Redesigning a minibinder against GPI ethanolamine phosphate transferase 2

The target was GPI ethanolamine phosphate transferase 2 from Euteleosteomorpha.

Target sequence, possibly a single domain: MNLKSPALLEDNLIWQAKTAGKRMVFYGDDTWVKLFPKHFMEYDGTTSFFVSDYTEVDNNVTRHLDSTLKRDDWDILILHYLGLDHIGHISGPHSSLILPKLMEMDDILKKIHGSLILKV

Starting binder: QELRISLLDPSDSFSSILIIIFPERKGPPNFGILVIRGKKAYYYSVKEKRFKPPKDPKKALKFALFILSN

In silico complex, binder last:
């Protein structure tokens, strides 16, 4: 007797959002698109074959931001940034690359907030 | 607790970062930004101008853990 069927019985925000009719845009690792086929109205998922790539994997997400933040045809925007994980794989917990990457993420968040405040 | 990911819990500093944005139709204070870093979710309150725990942290964390960890 299976007391819990994890994937079939678990709530998740992507499934719930799709069921509620929310229009979702995703930029990040293509695993998300494979796990949730036909859930995203727009997506750009990249396969990161190289853990040494801690810059372009994030740049491929960020390049969409200016145009997408100006649109109003979506309800939820999901950004998956892998660069910090890749730095950890390459260089470990004391890498000098960690702080600059975190500052890059701070700048991304500031850009998002500024765009949202401006629209209202 | 300002709008800076670098100030969030550094104990999980190597995990990927999710940023989830919910622009609301009801006006300016109704948009939300959810940040997932490590095994924690952080909601940015526009009204209070700071990160605070999300209203439903179980759902936010399940979203992150299902996708990022396994």
């Amino acid at each position: 007797m299976n007391l819990k069927s994890p994937a079939l019985l678990e709530d998740n925000l992507i499934w719930q959002a799709k069921t509620a009719g929310k229009r979702m845009v995703f930029y990040g690792d293509d695993t998300w698109v494979k796990l949730f086929p036909k859930h995203f109205m727009e997506y750009d998922g990249t396969t990161s074959f190289f853990v040494s790539d801690y810059t372009e994997v994030d740049n491929n997400v960020t390049r969409h931001l200016d145009s997408t933040l100006k649109r109003d045809d979506w309800d939820i925007l999901i950004l998956h940034y892998l660069g910090l994980d890749h730095i950890g794989h390459i260089s470990g917990p004391h890498s000098s690359l960690i702080l600059p990457k975190l500052m890059e993420m701070d700048d991304i968040l500031k850009k998002i907030h500024g765009s949202l405040i401006l629209k209202v | 607790q300002e709008l800076r990911i670098s100030l969030l819990d550094p104990s999980d500093s190597f995990s990927s970062i999710l940023i989830i944005i919910f622009p609301e139709r009801k006006g300016p204070p109704n948009f939300g930004i959810l940040v997932i870093r490590g095994k924690k979710a952080y909601y940015y309150s526009v009204k209070e101008k700071r990160f605070k725990p999300p209203k439903d942290p179980k759902k936010a964390l399940k979203f992150a853990l299902f996708i990022l960890s396994n």

All structures and binding changes described here were predicted by computation, not observed in experiments.

1. The first step tried Phe14→Tyr + Leu18→Met + Ala60→Gly in the binder. Phe14 lay against the target's Gly88, Gly92, Pro93 and Ile98, Leu18 met its Trp32 and His80, and Ala60 had no steady partner. The variant ranked about the same, so the start remained the working design. Tyr14 and Met18 covered similar patches, suggesting tolerance for similar side chains.

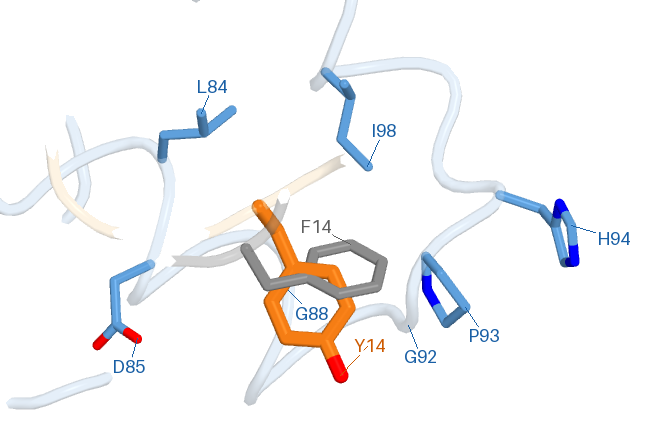
Phe14→Tyr, with the old side chain gray, the new one orange and target residues, including Gly88 and Pro93, blue. Each close-up shows one of several predicted models, with close polar atoms joined by dashes; the description keeps to bonds found in a majority of the models.

2. Ile5→Arg + Ile19→Trp + Ile21→Phe changed three isoleucines facing a hydrophobic target surface that included Leu77, Leu79, Met105 and Ile112. Binding was predicted to weaken greatly. Both aromatics kept their backbone hydrogen bonds, but Arg5 made no steady contact and neighboring Ser6 lost its bonds to target Asp106. Either the charge or the added bulk may have dislodged that loop.

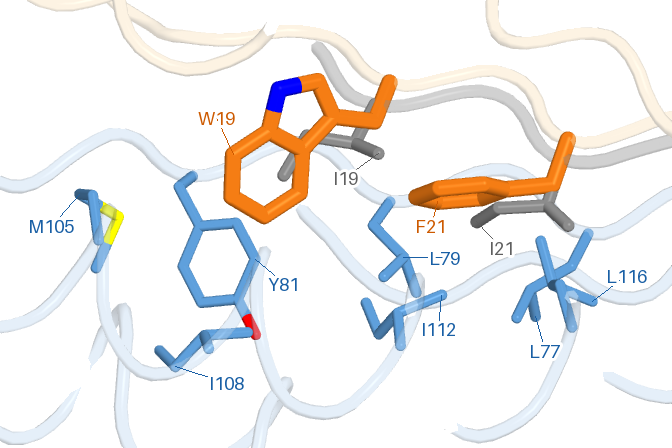
Ile21→Phe and Ile19→Trp beside target Leu77, Leu79, Tyr81 and Ile112.

3. Lys59→Arg + Phe66→Tyr + Ile67→Ser altered the binder's helix where it touched target Leu13, Trp32 and Phe36. The ranking hardly moved. Arg59 and Ser67 disengaged, while Tyr66 hydrogen-bonded to target Gln16 and other helix residues found contacts, perhaps compensating.

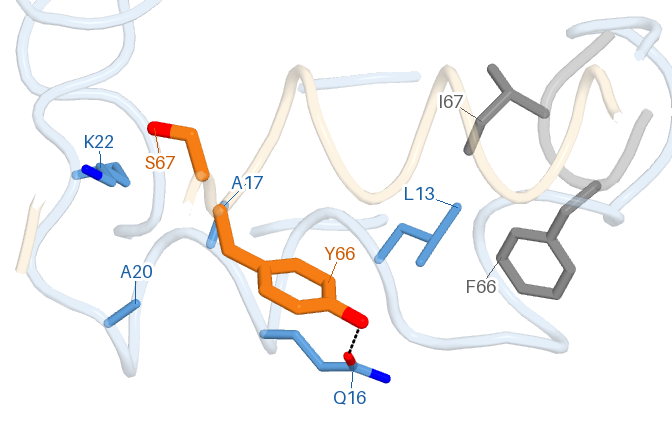
Phe66→Tyr and Ile67→Ser near target Leu13 and Gln16, with the old binder laid onto the new pose.

4. Lys62→Tyr replaced a helix residue resting against target Asp11. Predicted binding was essentially unchanged. The tyrosine found no lasting partner, so the original contact probably mattered little.

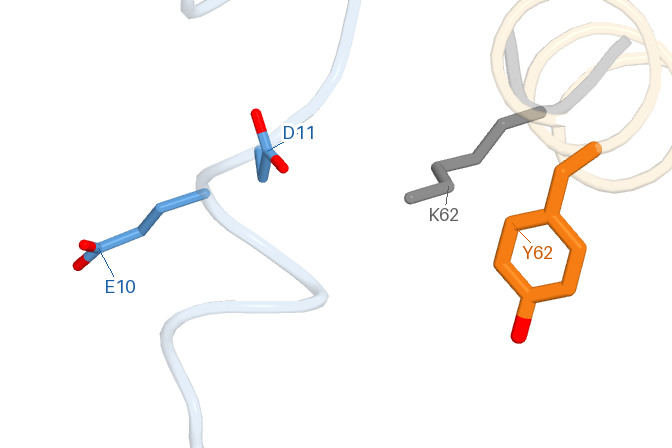
Lys62→Tyr with target Glu10 and Asp11.

5. In Gly27→Leu + Phe31→Val + Lys59→His, Gly27 had no regular contact, Phe31 covered target His113, Leu116 and Ile117, and Lys59 touched target Leu13. The result was inferior by the score. None of the new residues held the target, and valine was plausibly too short to replace the ring.

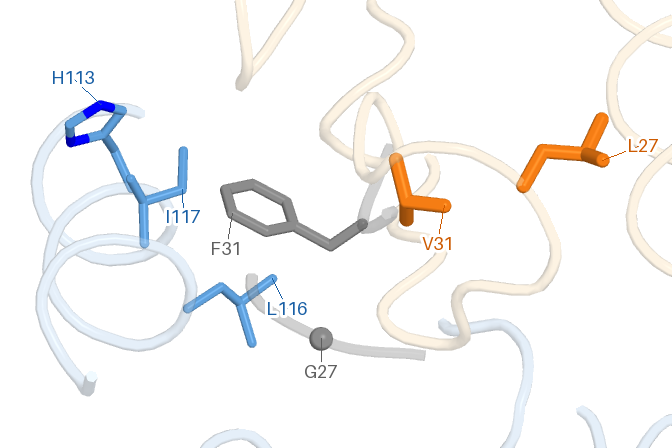
Phe31→Val and Gly27→Leu with target His113, Leu116 and Ile117.

6. Next came Ile17→Pro + Pro23→Ile + Phe63→Lys. Ile17 paired its backbone with target Tyr81, Pro23 met target Trp74 and Asp75, and Phe63 sat against target Leu13, Ile14 and Trp32. This ranked worse. The binder shifted, with Ile19 taking over the Tyr81 pairing, Ile23 pairing with target Leu77 and Lys63 disengaging. Proline lacks a backbone NH, which could explain the slipped strand.

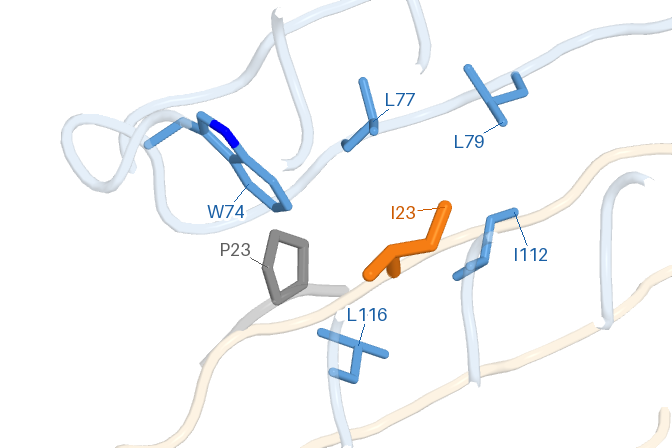
Pro23→Ile near target Trp74, Leu77 and Leu116, with the old binder laid onto the new pose.

7. Ser16→Glu + Phe22→Leu + Leu68→Ile changed a serine hydrogen-bonded to target His80 and two residues that only grazed the target. The combination was predicted to strengthen binding and became the working design. Glu16 kept that bond and reached the backbone of target Lys4, despite the like charge of target Asp85 nearby. Ile68 settled against target Ala17 and Ile76, while Leu22 stayed peripheral. Both new sets of contacts may have helped.

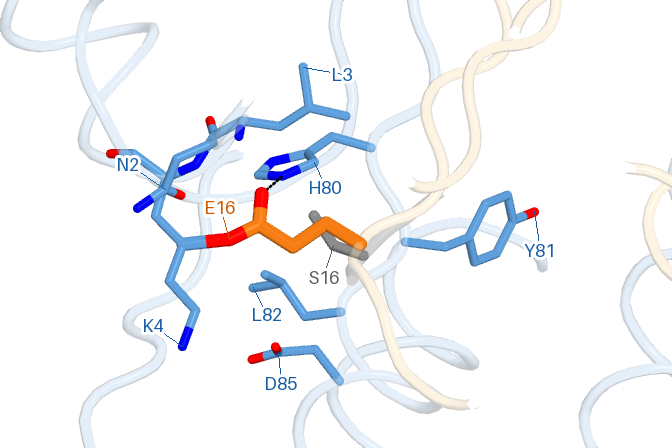
Ser16→Glu among target Leu3, Lys4, His80 and Asp85.

8. Glu16→Asp + Pro23→Arg + Phe31→Tyr altered that glutamate, the proline beside target Asp75, and the ring now on target Leu116, Lys119 and Val120. It ranked worse than the new working design. Arg23 added hydrogen bonds, but Tyr31 retained only Leu116, and Asp16 no longer reached the target's N-terminus, probably because it was shorter.

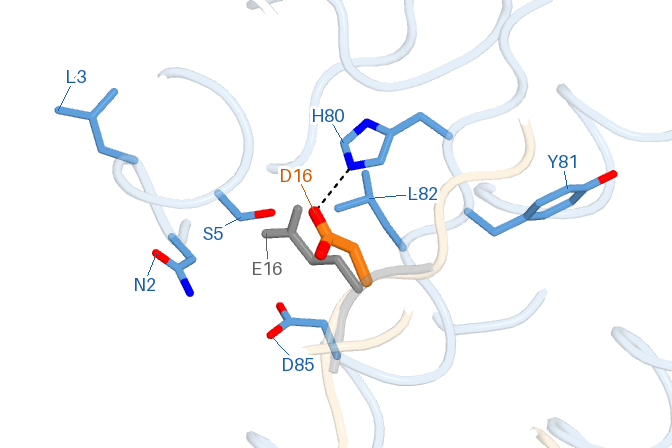
Glu16→Asp with target Leu3, His80, Leu82 and Asp85.

9. Arg25→Tyr + Phe31→Tyr + Ile36→Phe involved an arginine near target Lys22, the same ring on target Leu116, and an isoleucine without steady contacts. Predicted binding weakened. A like-charge pairing disappeared and Phe36 reached target Ala7, but neither tyrosine engaged. A hydroxyl at position 31 may suit that largely nonpolar patch poorly.

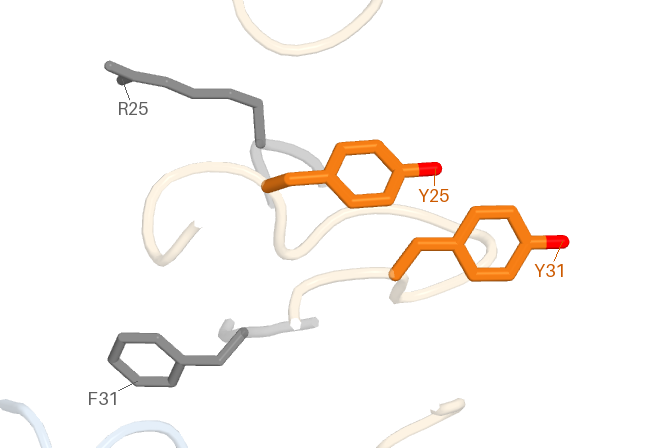
Phe31→Tyr and Arg25→Tyr, with no target residue close enough to draw.

10. Leu61→Gln replaced a helix residue lying against target Leu8. By the score, it was inferior. Glutamine touched target Leu9 and Asn12 instead, apparently a poor exchange for hydrophobic contact between two leucines.

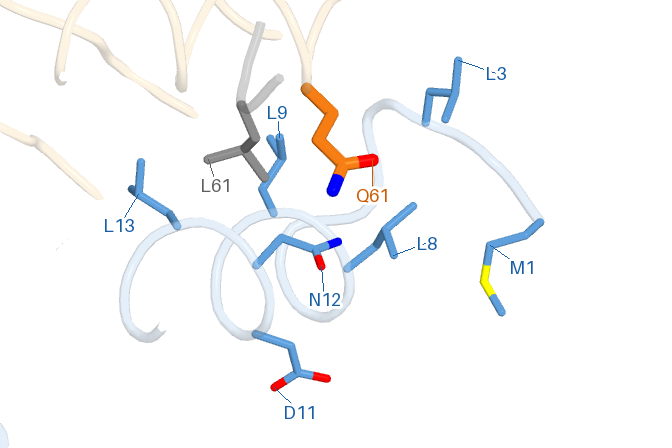
Leu61→Gln near target Leu8, Leu9 and Asn12.

11. Leu18→Glu + Tyr42→Gln + Leu61→Lys followed. Leu18 had contacted target Leu3, Trp32 and His80, Tyr42 had brushed target Leu109, and Leu61 had met target Leu8. The variant ranked far worse and could not be placed reliably on the target. Putting charges at two hydrophobic contacts was a likely cause.

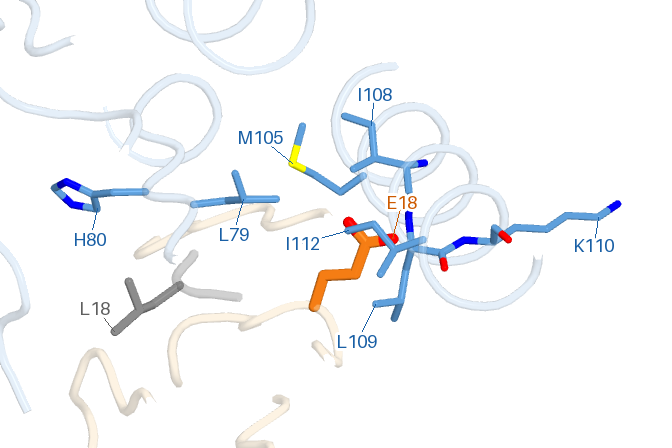
Leu18→Glu with target Leu79, His80 and Leu109, the variant laid onto the earlier design's pose.

12. Ser13→Met + Phe31→Ile + Val35→Trp changed a serine skimming target Pro93 and two residues on the target helix bearing Leu109 and Leu116. A large loss of binding was predicted. The binder moved, placing Met13 on target Pro93, Ile31 on target Ile112 and Trp35 on target Leu84. Tryptophan may have been too large for valine's space.

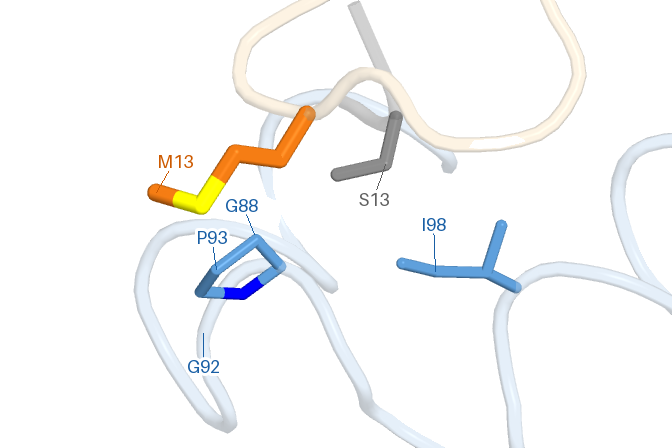
Ser13→Met beside target Gly88, Gly92, Pro93 and Ile98.

13. Phe14→Met + Ile17→Thr + Val35→Ala trimmed side chains whose target partners included Pro93, Met105 and Leu109, respectively. The variant ranked about level with the working design. Those contacts survived, as did the backbone pairing with target Tyr81, which probably explained the tolerance.

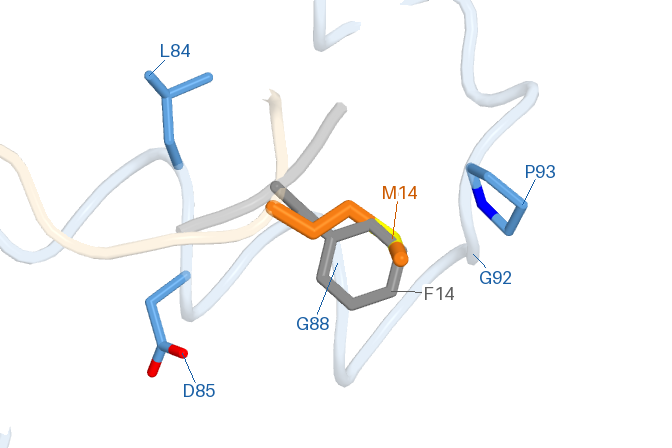
Phe14→Met with target Leu84, Gly88 and Pro93.

14. Leu3→Phe enlarged a binder residue touching target Leu109 and His113. The score was much the same. The ring kept both partners, while binder Ser6 lost its hydrogen bonds to target Asp106, possibly offsetting any extra packing.

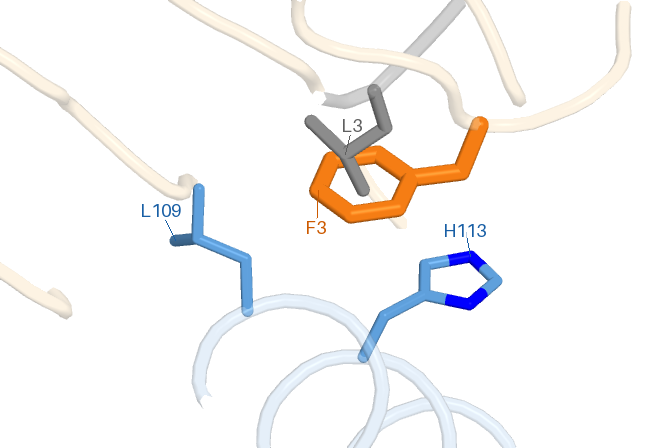
Leu3→Phe against target Leu109 and His113.

15. Ile68→Leu reversed one replacement from step 7, at the contact with target Ala17 and Ile76. It ranked worse. Leucine kept Ile76 and made a backbone hydrogen bond to target Lys22 but lost Ala17, suggesting that isoleucine's branching fitted better.

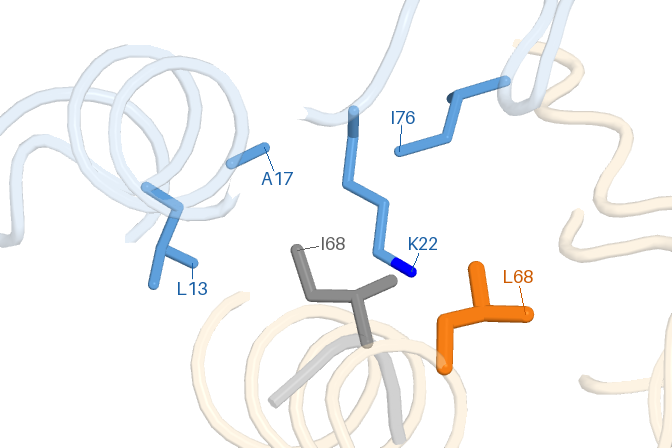
Ile68→Leu near target Ala17, Lys22 and Ile76.

16. Ser13→Ala removed the hydroxyl from a loop residue lightly touching target Leu84, Pro93 and Ile98. This was predicted to weaken binding. Alanine only grazed Leu84, and several contacts disappeared elsewhere. The faint local contacts did not readily explain the result.

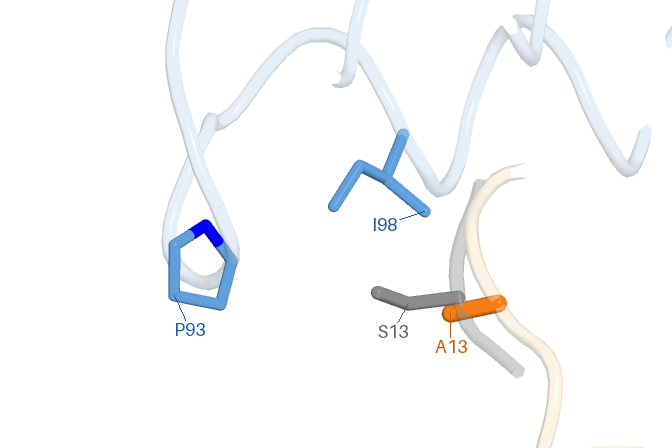
Ser13→Ala with target Pro93 and Ile98.

17. Leu18→Phe + Pro23→His + Pro29→Asp changed the leucine on target Leu3, Trp32 and His80, a proline on target Asp75, and another brushing target Lys119 and Val120. The variant was inferior by the score. Phe18 traded Leu3 for target Pro6, His23 gained hydrogen bonds, and Asp29 found no partner. The larger ring may have disturbed the target's N-terminal segment.

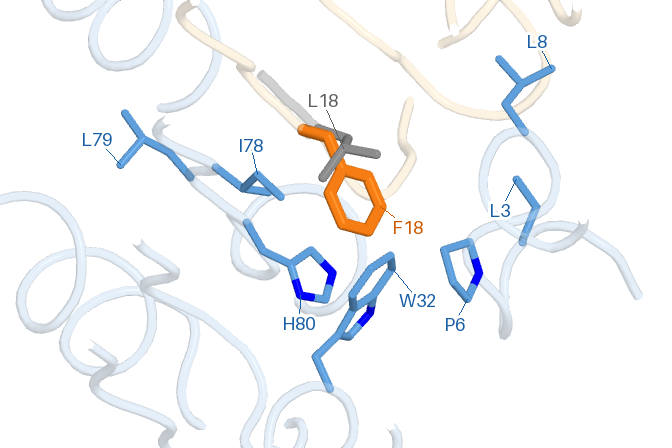
Leu18→Phe among target Leu3, Pro6, Trp32 and His80.

18. Phe14→Gly removed the ring lying on target Leu84, Gly88 and Pro93. It ranked better and became the working design. Glycine made only glancing contact, so packing at this position did not explain the gain. Its backbone freedom may have let the loop settle more comfortably.

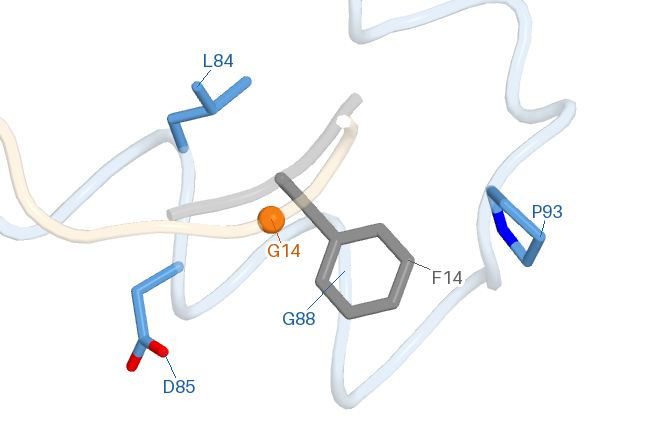
Phe14→Gly beside target Leu84, Asp85, Gly88 and Pro93.

19. Arg4→Tyr + Gly14→His + Arg37→Met replaced an arginine salt-bridged to target Asp106, the new glycine, and an arginine on target Leu102. Predicted binding fell sharply. His14 touched target Gly88 and Met37 kept Leu102, but Tyr4 scarcely reached Asp106, and binder Leu3 and Ser6 lost contacts. Losing the salt bridge may have loosened that whole loop.

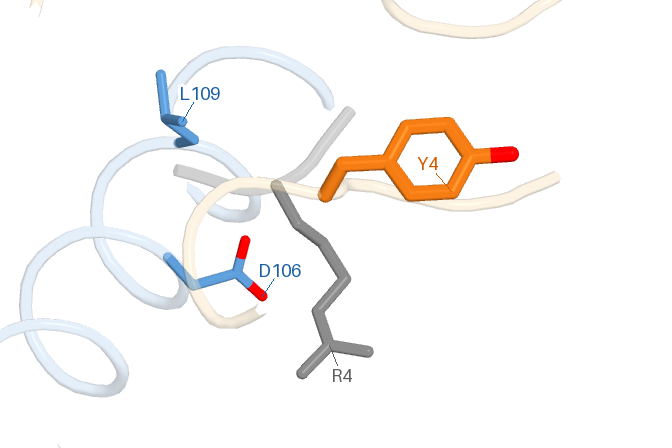
Arg4→Tyr near target Asp106 and Leu109.

The best design came from step 18 and carried Phe14→Gly + Ser16→Glu + Phe22→Leu + Leu68→Ile. It ranked far better than the start, with a confidently predicted interface.

Final binder: QELRISLLDPSDSGSEILIIILPERKGPPNFGILVIRGKKAYYYSVKEKRFKPPKDPKKALKFALFIISN

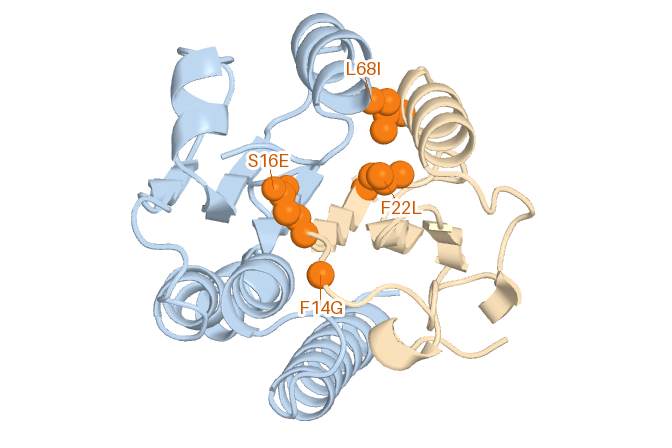
The final complex, with the target pale blue, the binder pale orange and side chains that differ from the start as orange spheres.

The predictions favored a binder strand whose positions 17, 19 and 21 paired with the backbones of target Tyr81, Leu79 and Leu77. Isoleucine suited all three, although threonine was tolerated at 17. Around this strand, they favored hydrophobic side chains of fitting size: Leu18 against target Trp32, Phe31 against target Leu116, a small residue at 35 against target Leu109, Leu61 against target Leu8, and Ile68 against target Ala17 and Ile76. In the binder's loops, the preferred pattern was Arg4 and Ser6 holding target Asp106, Glu16 linking target His80 to the target's N-terminus, serine at 13 and glycine at 14.

Single replacements argued against Gln61, Leu68 and Ala13 in the binder. Combined replacements, where the cause was less certain, argued against proline at 17, charges at 5, 18 or 61, bulky aromatics at 19, 21 or 35, and giving up Arg4 or Phe31.